The target was an archaeal protein containing an ASCH domain, and the binder was an antibody Fv made of VH and VL chains. The site on the target combined a helix rich in charged residues, a more hydrophobic patch formed largely by strands, and the neighboring loops.

Target sequence: MKALSLKQPWADLIVQGKKIIETRKWRTNFRGEFYIHASKSFDKKNCESFGIKNPVTGALIGKVELVNVKEYKNKKEFDEDYRKHFAKNFVRYGYLLRNIKRINPVPYKGKLNFFEVKTKHLNSV

Starting Fv: VH: QVQLVESGPGLVQPSQSLSITCTVSGFSIRNRELHWVRQSPGKGLEWLGVIMQYDIKRYNAAFISRLSITKDNSKSQVFFKMNSLQPNDTAVYYCDRGPTLSDYTAYWGQGTLVTVSA VL: DVLMTQSPLSLPVSLGDQASISCRSSQTLLFYNGFNFLEWYLQKPGQSPKLLIYKVSDRAYGVPDRFSGSGSGTDFTLKISRVEAEDLGVYYCFQMGSSPDTFGGGTKLEIK

Predicted structure:
Amino acid sequence: MKALSLKQPWADLIVQGKKIIETRKWRTNFRGEFYIHASKSFDKKNCESFGIKNPVTGALIGKVELVNVKEYKNKKEFDEDYRKHFAKNFVRYGYLLRNIKRINPVPYKGKLNFFEVKTKHLNSV
Amino acid sequence: QVQLVESGPGLVQPSQSLSITCTVSGFSIRNRELHWVRQSPGKGLEWLGVIMQYDIKRYNAAFISRLSITKDNSKSQVFFKMNSLQPNDTAVYYCDRGPTLSDYTAYWGQGTLVTVSA
Amino acid sequence: DVLMTQSPLSLPVSLGDQASISCRSSQTLLFYNGFNFLEWYLQKPGQSPKLLIYKVSDRAYGVPDRFSGSGSGTDFTLKISRVEAEDLGVYYCFQMGSSPDTFGGGTKLEIK
Repeated sequence: MKALSLKQPWADLIVQGKKIIETRKWRTNFRGEFYIHASKSFDKKNCESFGIKNPVTGALIGKVELVNVKEYKNKKEFDEDYRKHFAKNFVRYGYLLRNIKRINPVPYKGKLNFFEVKTKHLNSV
Repeated sequence: QVQLVESGPGLVQPSQSLSITCTVSGFSIRNRELHWVRQSPGKGLEWLGVIMQYDIKRYNAAFISRLSITKDNSKSQVFFKMNSLQPNDTAVYYCDRGPTLSDYTAYWGQGTLVTVSA
Repeated sequence: DVLMTQSPLSLPVSLGDQASISCRSSQTLLFYNGFNFLEWYLQKPGQSPKLLIYKVSDRAYGVPDRFSGSGSGTDFTLKISRVEAEDLGVYYCFQMGSSPDTFGGGTKLEIK
């Protein structure tokens, strides 16, 4: 199963069901379920702003389904979805997410973009 | 001209399920958010949930265990189902489409009263 | 969840008075680049709620300019400069910046 790495608080906002769009510079043809990975580095200022004192980092924290990719034509369209993606910097693509499942955190090293996860480390859920 | 019309059972027995249909005209529901809200004398207005593009859904946590929202884009209908009704679920139930930055108007149905017998 | 607290619960007025309704959120509401996720609704007896104000301060289509909204952070206000009979009813604030979306408890504007 694939995983995607995000900094906190953005990873946690996805597994809480608050963030339903993940923003990226390029599209993907991938569809289906993937793990949400909380990267080792995190955004302290935004974690404080969302009331997250001790974020989970360096771990898989949930599963979600990528259902489609939205293309934003301009910054206005992008900013209209701000309450869904929480991103301030315009990028072209939004990954639309559904069927969120929180998991007990599993320590795992993150990589750039979608990466494959070894299943034997995850059979404890 | 935009119109939303709720159609529900009126009276429901305790512990039974409620089904309400919101029929939409004047816009496509395929790419729009459709919300469900109820209003009761004891609790005022309560947001229940939303269905969006690609059947992406969010539910109020207080209702998530007994609430299901679905839709049929080709029929322009949104379906609300809530299980295990009790007398304090007596309310007027609304479907609505809120304002967008391209359309500065909110559209609400007239509401349908649902009474759960004591 | 974000709790929206309105005050007063009942506001008796005479026609022509100025009215002021307060809404306070339990946490700072989401704001970005002119997008502020607070709305005001009026519900007249026997009717569905009708949008008055979106984005804290922008009047909805067809809403008279005697209605004005203001505020930021956790404190928001709706003002009516000269109350008319058609303004009577229950006013609700509504936030959609943090899921679940939540309404205030309402403020009934009524004749003194």

Numbering runs sequentially along each chain and follows no antibody convention. Binder residues are marked VH or VL, and all others belong to the target. Every structure and binding effect described here was predicted by computation, and none was measured in a laboratory.

In the starting model, CDR-H2 covered the hydrophobic patch, with VH Met52 against Ile20 and VH Tyr54 across Val67, Asn68 and Leu96. On the helix, VH Glu33 formed salt bridges with Arg83 and Lys84, and VH Leu101 rested against Glu80. CDR-L1 gathered around Asp79, Tyr82 and Arg83, while the backbone of VL Met96 was hydrogen-bonded to Arg83. Each variant was built on, and compared with, the best design up to that point, called the template.

## Variant 1: VH Y54I + VH R58M

The double mutation VH Y54I + VH R58M was predicted to be severely damaging. In the template, VH Tyr54 lay across the strands, with a hydrogen bond to Asn68 and another from its backbone to Arg98. VH Arg58, also in CDR-H2, sat near the similarly charged Arg83.

The variant could not be placed reliably on the target, so its contacts were unknown. A branched isoleucine may have been a poor substitute for a flat ring, but the effects of the two mutations could not be separated. Neither was kept.

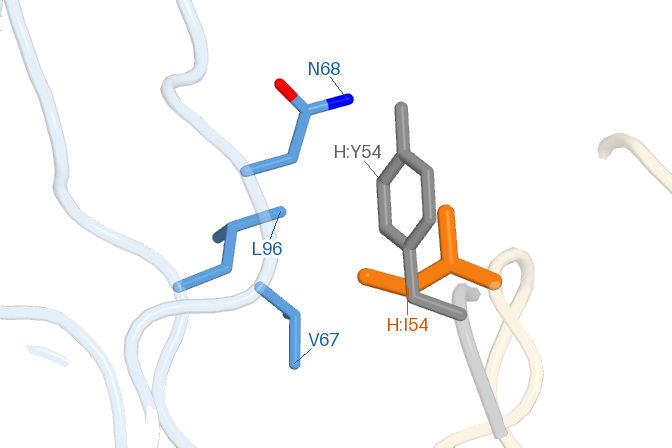
VH Y54I is laid onto the template's pose beside Val67, Asn68 and Leu96, with the old side chain gray, the new one orange and target residues blue. In every panel, a dashed line is a polar contact in that particular model; the text follows the consensus of the predictions, so the two can differ.

## Variant 2: VL L29F

VL L29F was disfavored by the calculation and was dropped. VL Leu29, in CDR-L1, had no consistent contact with the target, yet phenylalanine there left the binding mode uncertain. Contacts did not explain this. One possibility is that the leucine supported the loop from within, where a larger ring fitted poorly.

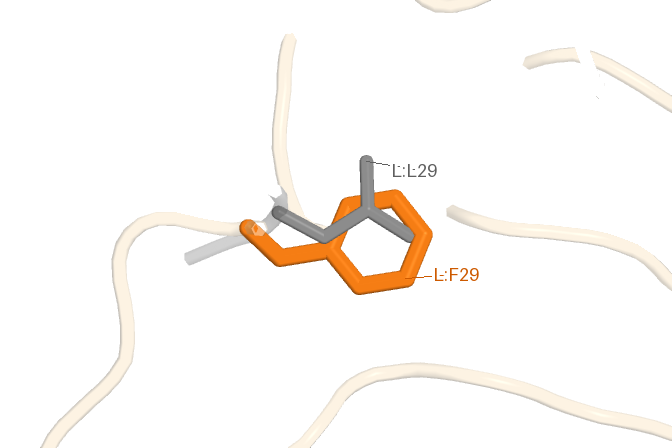
VL L29F is shown with no target residue near enough to be drawn.

## Variant 3: VL F35M

VL F35M was predicted to be tolerated, with no real gain or loss. Methionine lay against Asp79 as phenylalanine had, suggesting that this CDR-L1 contact did not require a ring. Elsewhere, the salt bridge from VH Glu33 to Arg83 disappeared without an evident net cost. The template stayed unchanged.

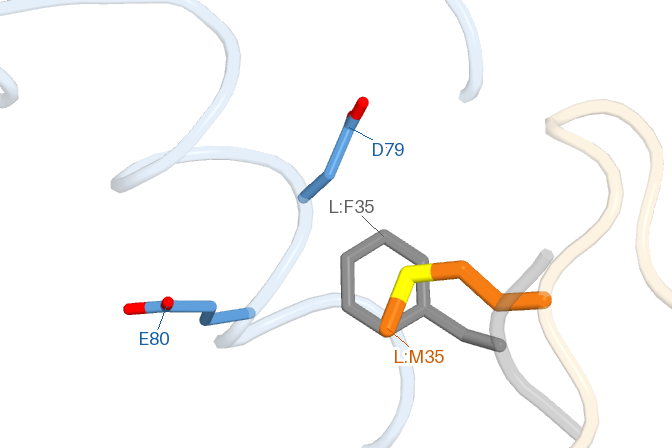
VL F35M is shown beside target Asp79 and Glu80.

## Variant 4: VH Y54H + VL F35T

The variant carrying VH Y54H + VL F35T was expected to be a much weaker binder. It replaced the tyrosine over Val67, Asn68 and Leu96 and the phenylalanine beside Asp79, and no dependable model of the complex emerged. Both new side chains were smaller and more polar, so less hydrophobic surface may have been buried at either position. Both mutations were discarded.

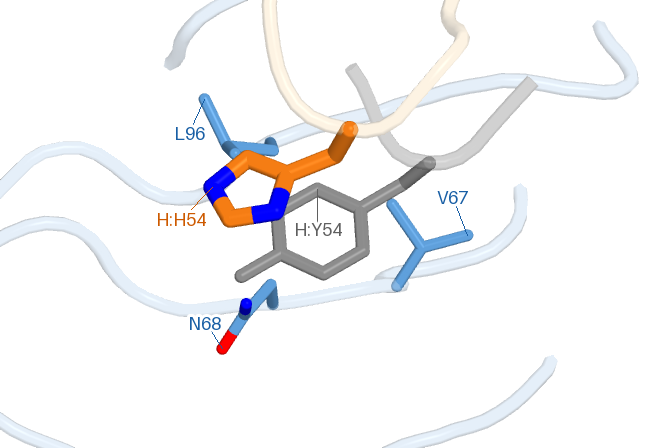
VH Y54H is shown with target Val67, Asn68 and Leu96.

## Variant 5: VH R58Q

VH R58Q was predicted to boost binding greatly. The original arginine had held a positive charge close to target Arg83. Glutamine instead formed a hydrogen bond to the backbone of Gly17 and settled against Ile20.

Because glutamine is neutral but still polar, it probably relieved a repulsion while adding useful contacts. The charge of a side chain can matter even when it makes no bond across the interface. This variant became the template.

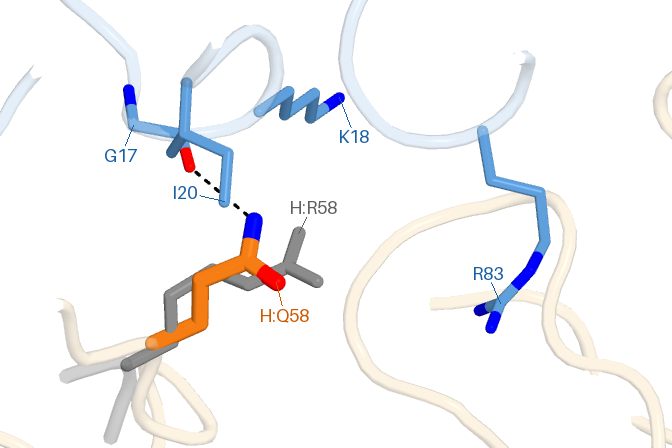
VH R58Q is shown among target Gly17, Lys18, Ile20 and Arg83.

## Variant 6: VH Y54F + VL S98V

VH Y54F + VL S98V was about level with the template by the score. VH Phe54 retained the contacts with Val67, Asn68 and Leu96 and the backbone hydrogen bond to Arg98, losing only the hydrogen bond to Asn68. At VL position 98, in CDR-L3, neither serine nor valine engaged the target consistently.

The result suggested that the ring of VH Tyr54 mattered more than its hydroxyl, although the second mutation could have masked a small effect. The pair was not adopted.

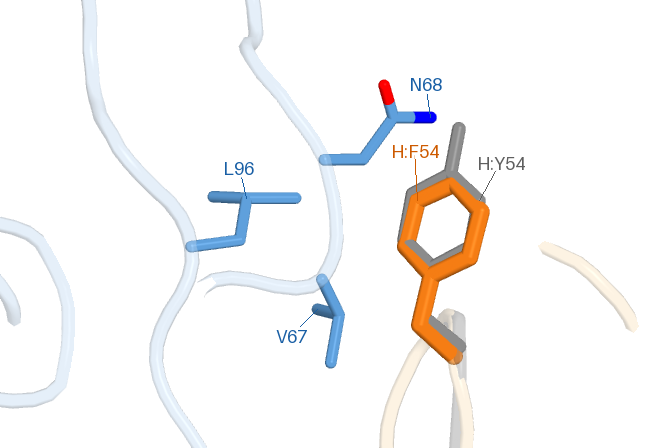
VH Y54F is shown against target Val67, Asn68 and Leu96.

## Variant 7: VH Y104T

The calculation neither favored nor disfavored VH Y104T. This CDR-H3 tyrosine had only grazed Lys76, and threonine made no lasting contact. A large aromatic residue at the rim apparently contributed little, and the template was retained.

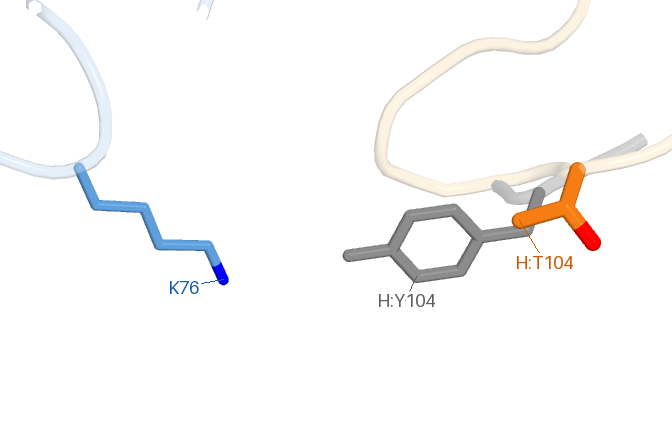
VH Y104T is shown near target Lys76.

## Variant 8: VH I56Y + VL L30F

VH I56Y + VL L30F was predicted to diminish binding sharply. VH Ile56, in CDR-H2, had fitted against Ile20, Val67 and Leu96. Tyrosine kept Ile20 but otherwise lay against Leu97 and Arg98, with a hydrogen bond to the Leu97 backbone. VL Leu30 had touched Tyr82, Arg83 and Phe86, whereas phenylalanine met Trp10, Asn46, Phe50, Phe86 and Lys88.

The Fv shifted, gaining some contacts along the helix. However, VH Met52 left Ile20, and VH Tyr54 lost both its contact with Val67 and its hydrogen bond to Asn68. One or both larger rings may have pushed the binder out of a better fit, so new contacts alone were a poor guide. The pair was rejected.

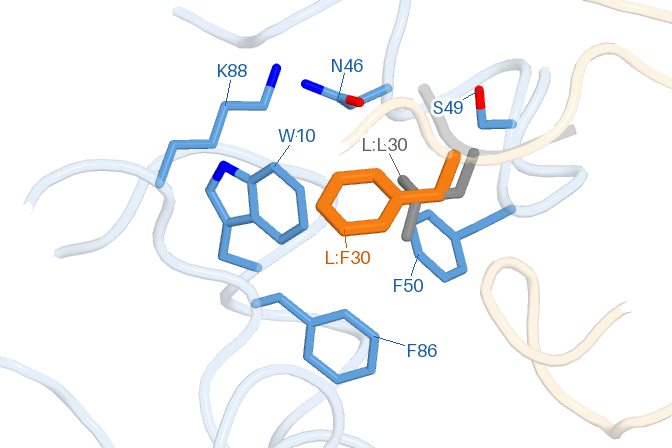
VL L30F is shown with the old binder laid onto the new pose, near target Trp10, Asn46, Ser49, Phe50, Phe86 and Lys88.

## Variant 9: VL L30G + VL F31P

VL L30G + VL F31P was far inferior by the score and was set aside. VL Leu30 had nestled against Tyr82, Arg83 and Phe86, while VL Phe31 only brushed Tyr82. The variant had no trustworthy placement on the target. Glycine removes a side chain and loosens the backbone, and proline restricts it, so the pair may have altered the shape of CDR-L1 as well as its packing.

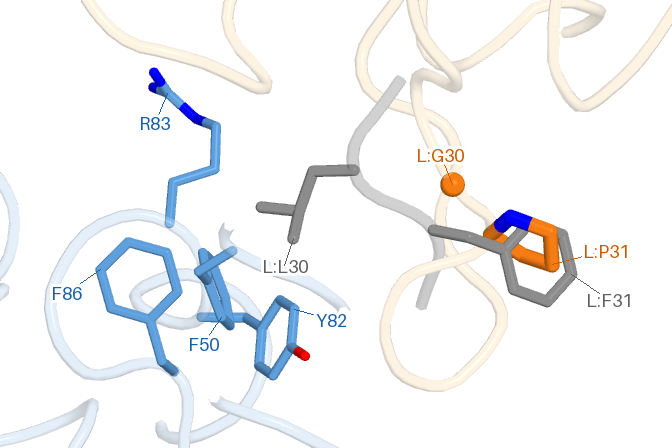
VL L30G + VL F31P is laid onto the template's pose beside target Phe50, Tyr82, Arg83 and Phe86.

## Variant 10: VH M52F + VL S98V

VH M52F + VL S98V was predicted to be advantageous. Where VH Met52 had touched Ile20, phenylalanine lay against Lys84. VL Val98 reached Lys18, whereas serine had made no stable contact. Nearby, VH Gln53 gained a hydrogen bond to Lys70 and a contact with Leu96, and VH Leu101 reached Asp79.

Lysine has a long hydrocarbon stem beneath its charge, which can suit nonpolar partners like these. VL S98V had brought no net gain in variant 6, but it made no contact there, so neither mutation could be credited alone. Both entered the template.

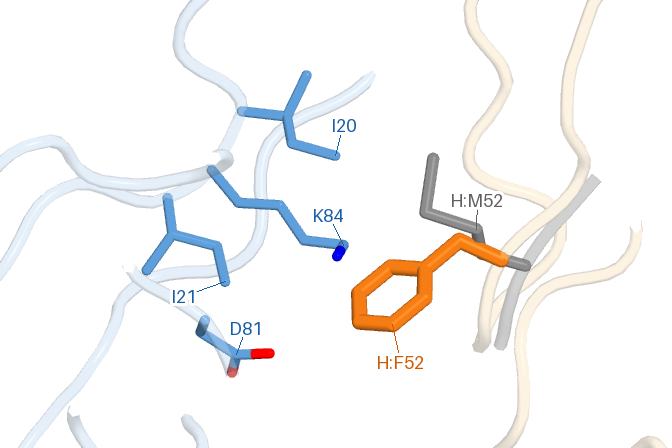
VH M52F is shown with target Ile20, Ile21, Asp81 and Lys84.

## Variant 11: VH Q53N + VL Y32D

The calculation strongly disfavored VH Q53N + VL Y32D. VH Gln53 had engaged Lys70 and Leu96, while VL Tyr32 had formed hydrogen bonds with Lys75 and Asp79 and rested against Asp79 and Tyr82. The variant adopted a different orientation, with VH Asn53 only skimming Asn46 and Tyr82 and VL Asp32 beside Leu96.

In the original orientation, the aspartate would probably have been repelled by Asp79, and the shorter asparagine might have fallen short of its partners. Either could have contributed, and neither was kept.

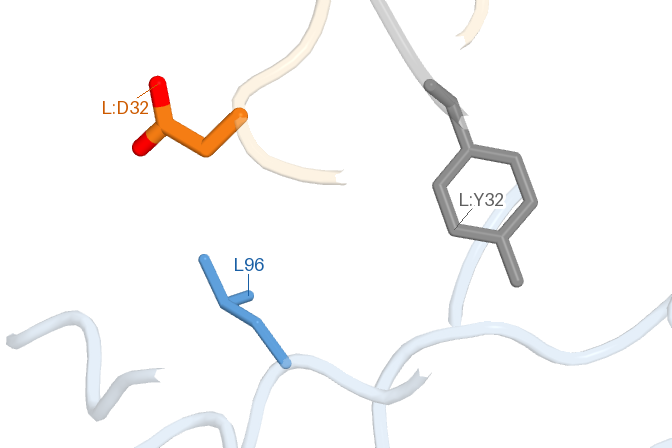
VL Y32D is shown near target Leu96, with the old binder laid onto the new pose.

## Variant 12: VH F52L + VH Y54N

With VH F52L + VH Y54N, the Fv was expected to be a far weaker binder. CDR-H2 lost the ring against Lys84 and the ring over the strands, and the complex could no longer be modelled with confidence. The template stood.

Isoleucine, histidine and asparagine at VH position 54 had each accompanied a large predicted loss, whereas phenylalanine had not. This pointed to a need for a large, fairly hydrophobic ring, although each substitution came with another mutation.

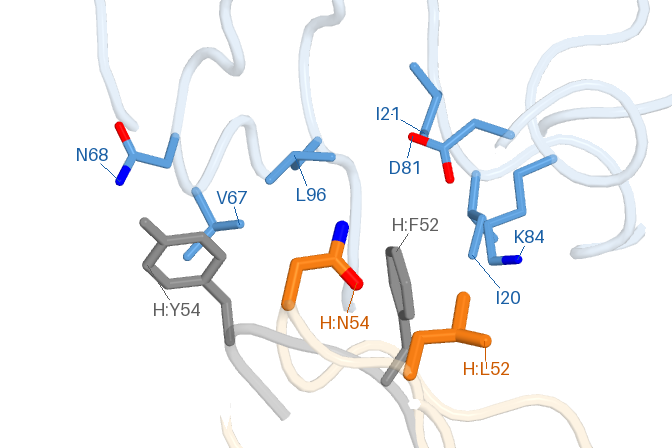
VH F52L + VH Y54N is laid onto the template's pose among target residues including Ile20, Val67, Asn68, Lys84 and Leu96.

## Variant 13: VH E33D + VL N33L

VH E33D + VL N33L was superior by the score. In CDR-H1, the shorter aspartate kept the salt bridge to Lys84 and gave up the one to Arg83. In CDR-L1, leucine lay against Asp79, where asparagine had made no regular contact, and the adjacent VL Tyr32 gained a contact with Lys88.

As in variant 3, the bridge to Arg83 seemed dispensable. The gain could have come from added packing, a better placed carboxylate or both. The pair was carried forward as the template.

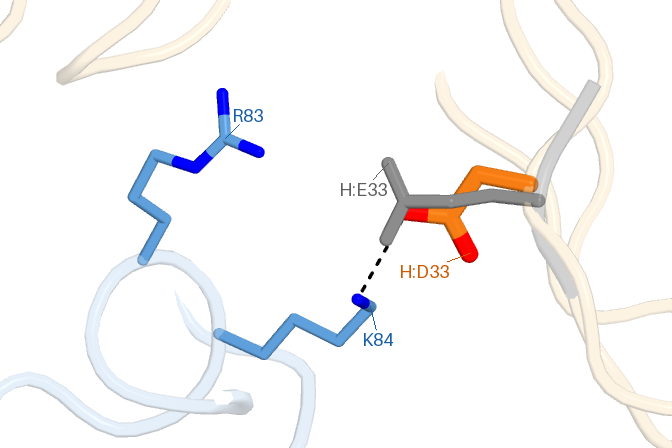
VH E33D is shown beside target Arg83 and Lys84.

## Variant 14: VL L33P

VL L33P was predicted to diminish binding. Proline lost the contact that leucine had made with Asp79. The effect also reached the other chain: VH Ser102 lost its hydrogen bonds to Glu80 and VH Ile56 left Val67, although VH Thr100 now touched Glu80. Both the missing contact and a constrained loop were plausible causes. Leucine was retained.

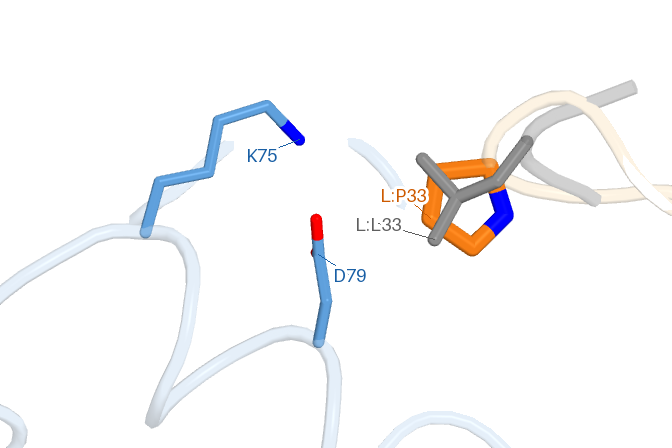
VL L33P is shown near target Lys75 and Asp79.

## Variant 15: VH L101S

VH L101S was predicted to be highly damaging. This CDR-H3 leucine had covered Asp79 and Glu80, with its backbone hydrogen-bonded to Glu80. Serine still touched Glu80 and formed a hydrogen bond with it, but no longer reached Asp79, and the binder moved. VH Ser102 lost its hydrogen bonds to Glu80 and VL Leu30 left Phe50, while VL Tyr32 met Phe50 and VL Phe35 met Tyr82.

A polar residue might seem the natural partner for an acidic surface, but the bulk of leucine probably held the loop in position for its neighbor's hydrogen bonds. The mutation was rejected.

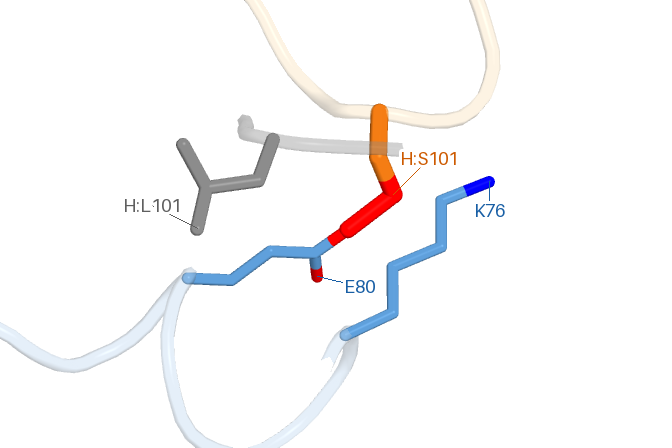
VH L101S is shown with target Lys76 and Glu80, the old binder being laid onto the new pose.

## Variant 16: VH I56L

VH I56L was inferior by the score. Both isomers touched Ile20, Leu96 and Leu97, but leucine exchanged Val67 for Arg98. VH Gln53 also left Leu96, and VH Tyr54 gained Lys70 while losing Val67 and its hydrogen bond to Asn68. Moving the side-chain branch outward by one carbon apparently disturbed the fit of CDR-H2. Isoleucine stayed.

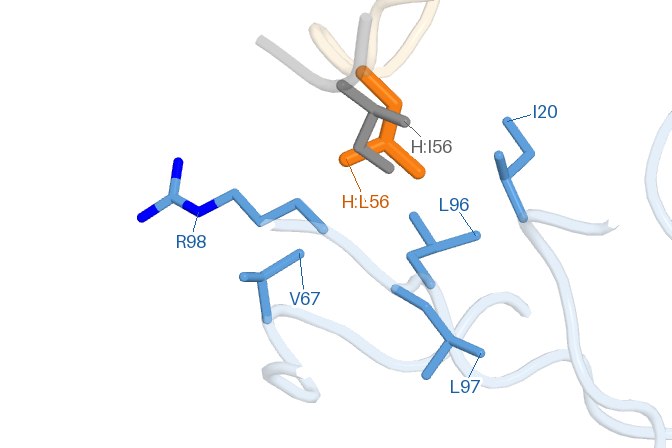
VH I56L is shown among target Ile20, Val67, Leu96, Leu97 and Arg98.

## The resulting design and what the predictions favored

The best design was variant 13, carrying VH E33D + VH M52F + VH R58Q + VL N33L + VL S98V. It was expected to be a much stronger binder than the starting Fv, and its interface was modelled with confidence.

Final Fv: VH: QVQLVESGPGLVQPSQSLSITCTVSGFSIRNRDLHWVRQSPGKGLEWLGVIFQYDIKQYNAAFISRLSITKDNSKSQVFFKMNSLQPNDTAVYYCDRGPTLSDYTAYWGQGTLVTVSA VL: DVLMTQSPLSLPVSLGDQASISCRSSQTLLFYLGFNFLEWYLQKPGQSPKLLIYKVSDRAYGVPDRFSGSGSGTDFTLKISRVEAEDLGVYYCFQMGVSPDTFGGGTKLEIK

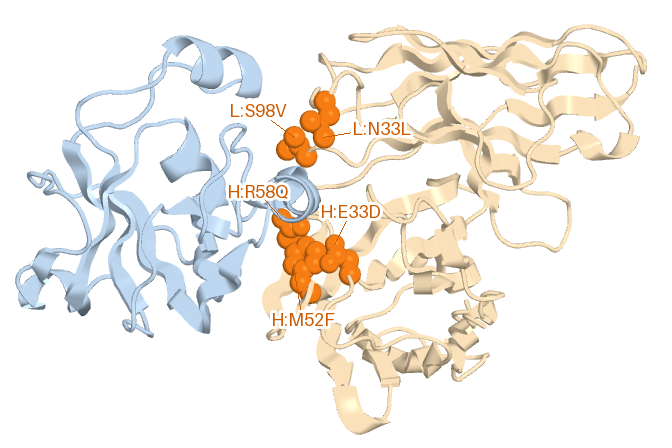
The whole final complex is shown with the target pale blue, the binder pale orange and the side chains that differ from the start as orange spheres.

Over the strands and Ile20, the predictions favored closely fitted hydrophobic side chains: tyrosine or probably phenylalanine at VH 54, and isoleucine at VH 56. At VH 58 they favored neutral glutamine, which in the final model was hydrogen-bonded to the backbone of Gly17 and Lys18. This was the only gain traced to a single mutation.

Along the charged helix, they favored nonpolar bulk supported by polar bonds. VH Leu101 and VL Leu33 covered the acidic residues, VH Ser102 bonded to Glu80, and VL Tyr32 bonded to Lys75 and Asp79. VL Leu30 and the untested VL Phe37 and VL Met96 held the surface around Tyr82 and Arg83. VH Asp33 and VH Phe52 gave Lys84 a countercharge and a ring, and VL Val98 met Lys18, although these were favored only within pairs.

VL 35 accepted methionine and VH 104 accepted threonine, without benefit. The predictions argued against a positive charge at VH 58, a small polar residue at VH 101, altered branching at VH 56, a larger ring at VL 29 and proline at VL 33. With less certainty, because the mutations came in pairs, they also argued against smaller side chains at VH 54, aromatic bulk at VH 56 or VL 30, glycine and proline at VL 30 and VL 31, and an acid at VL 32.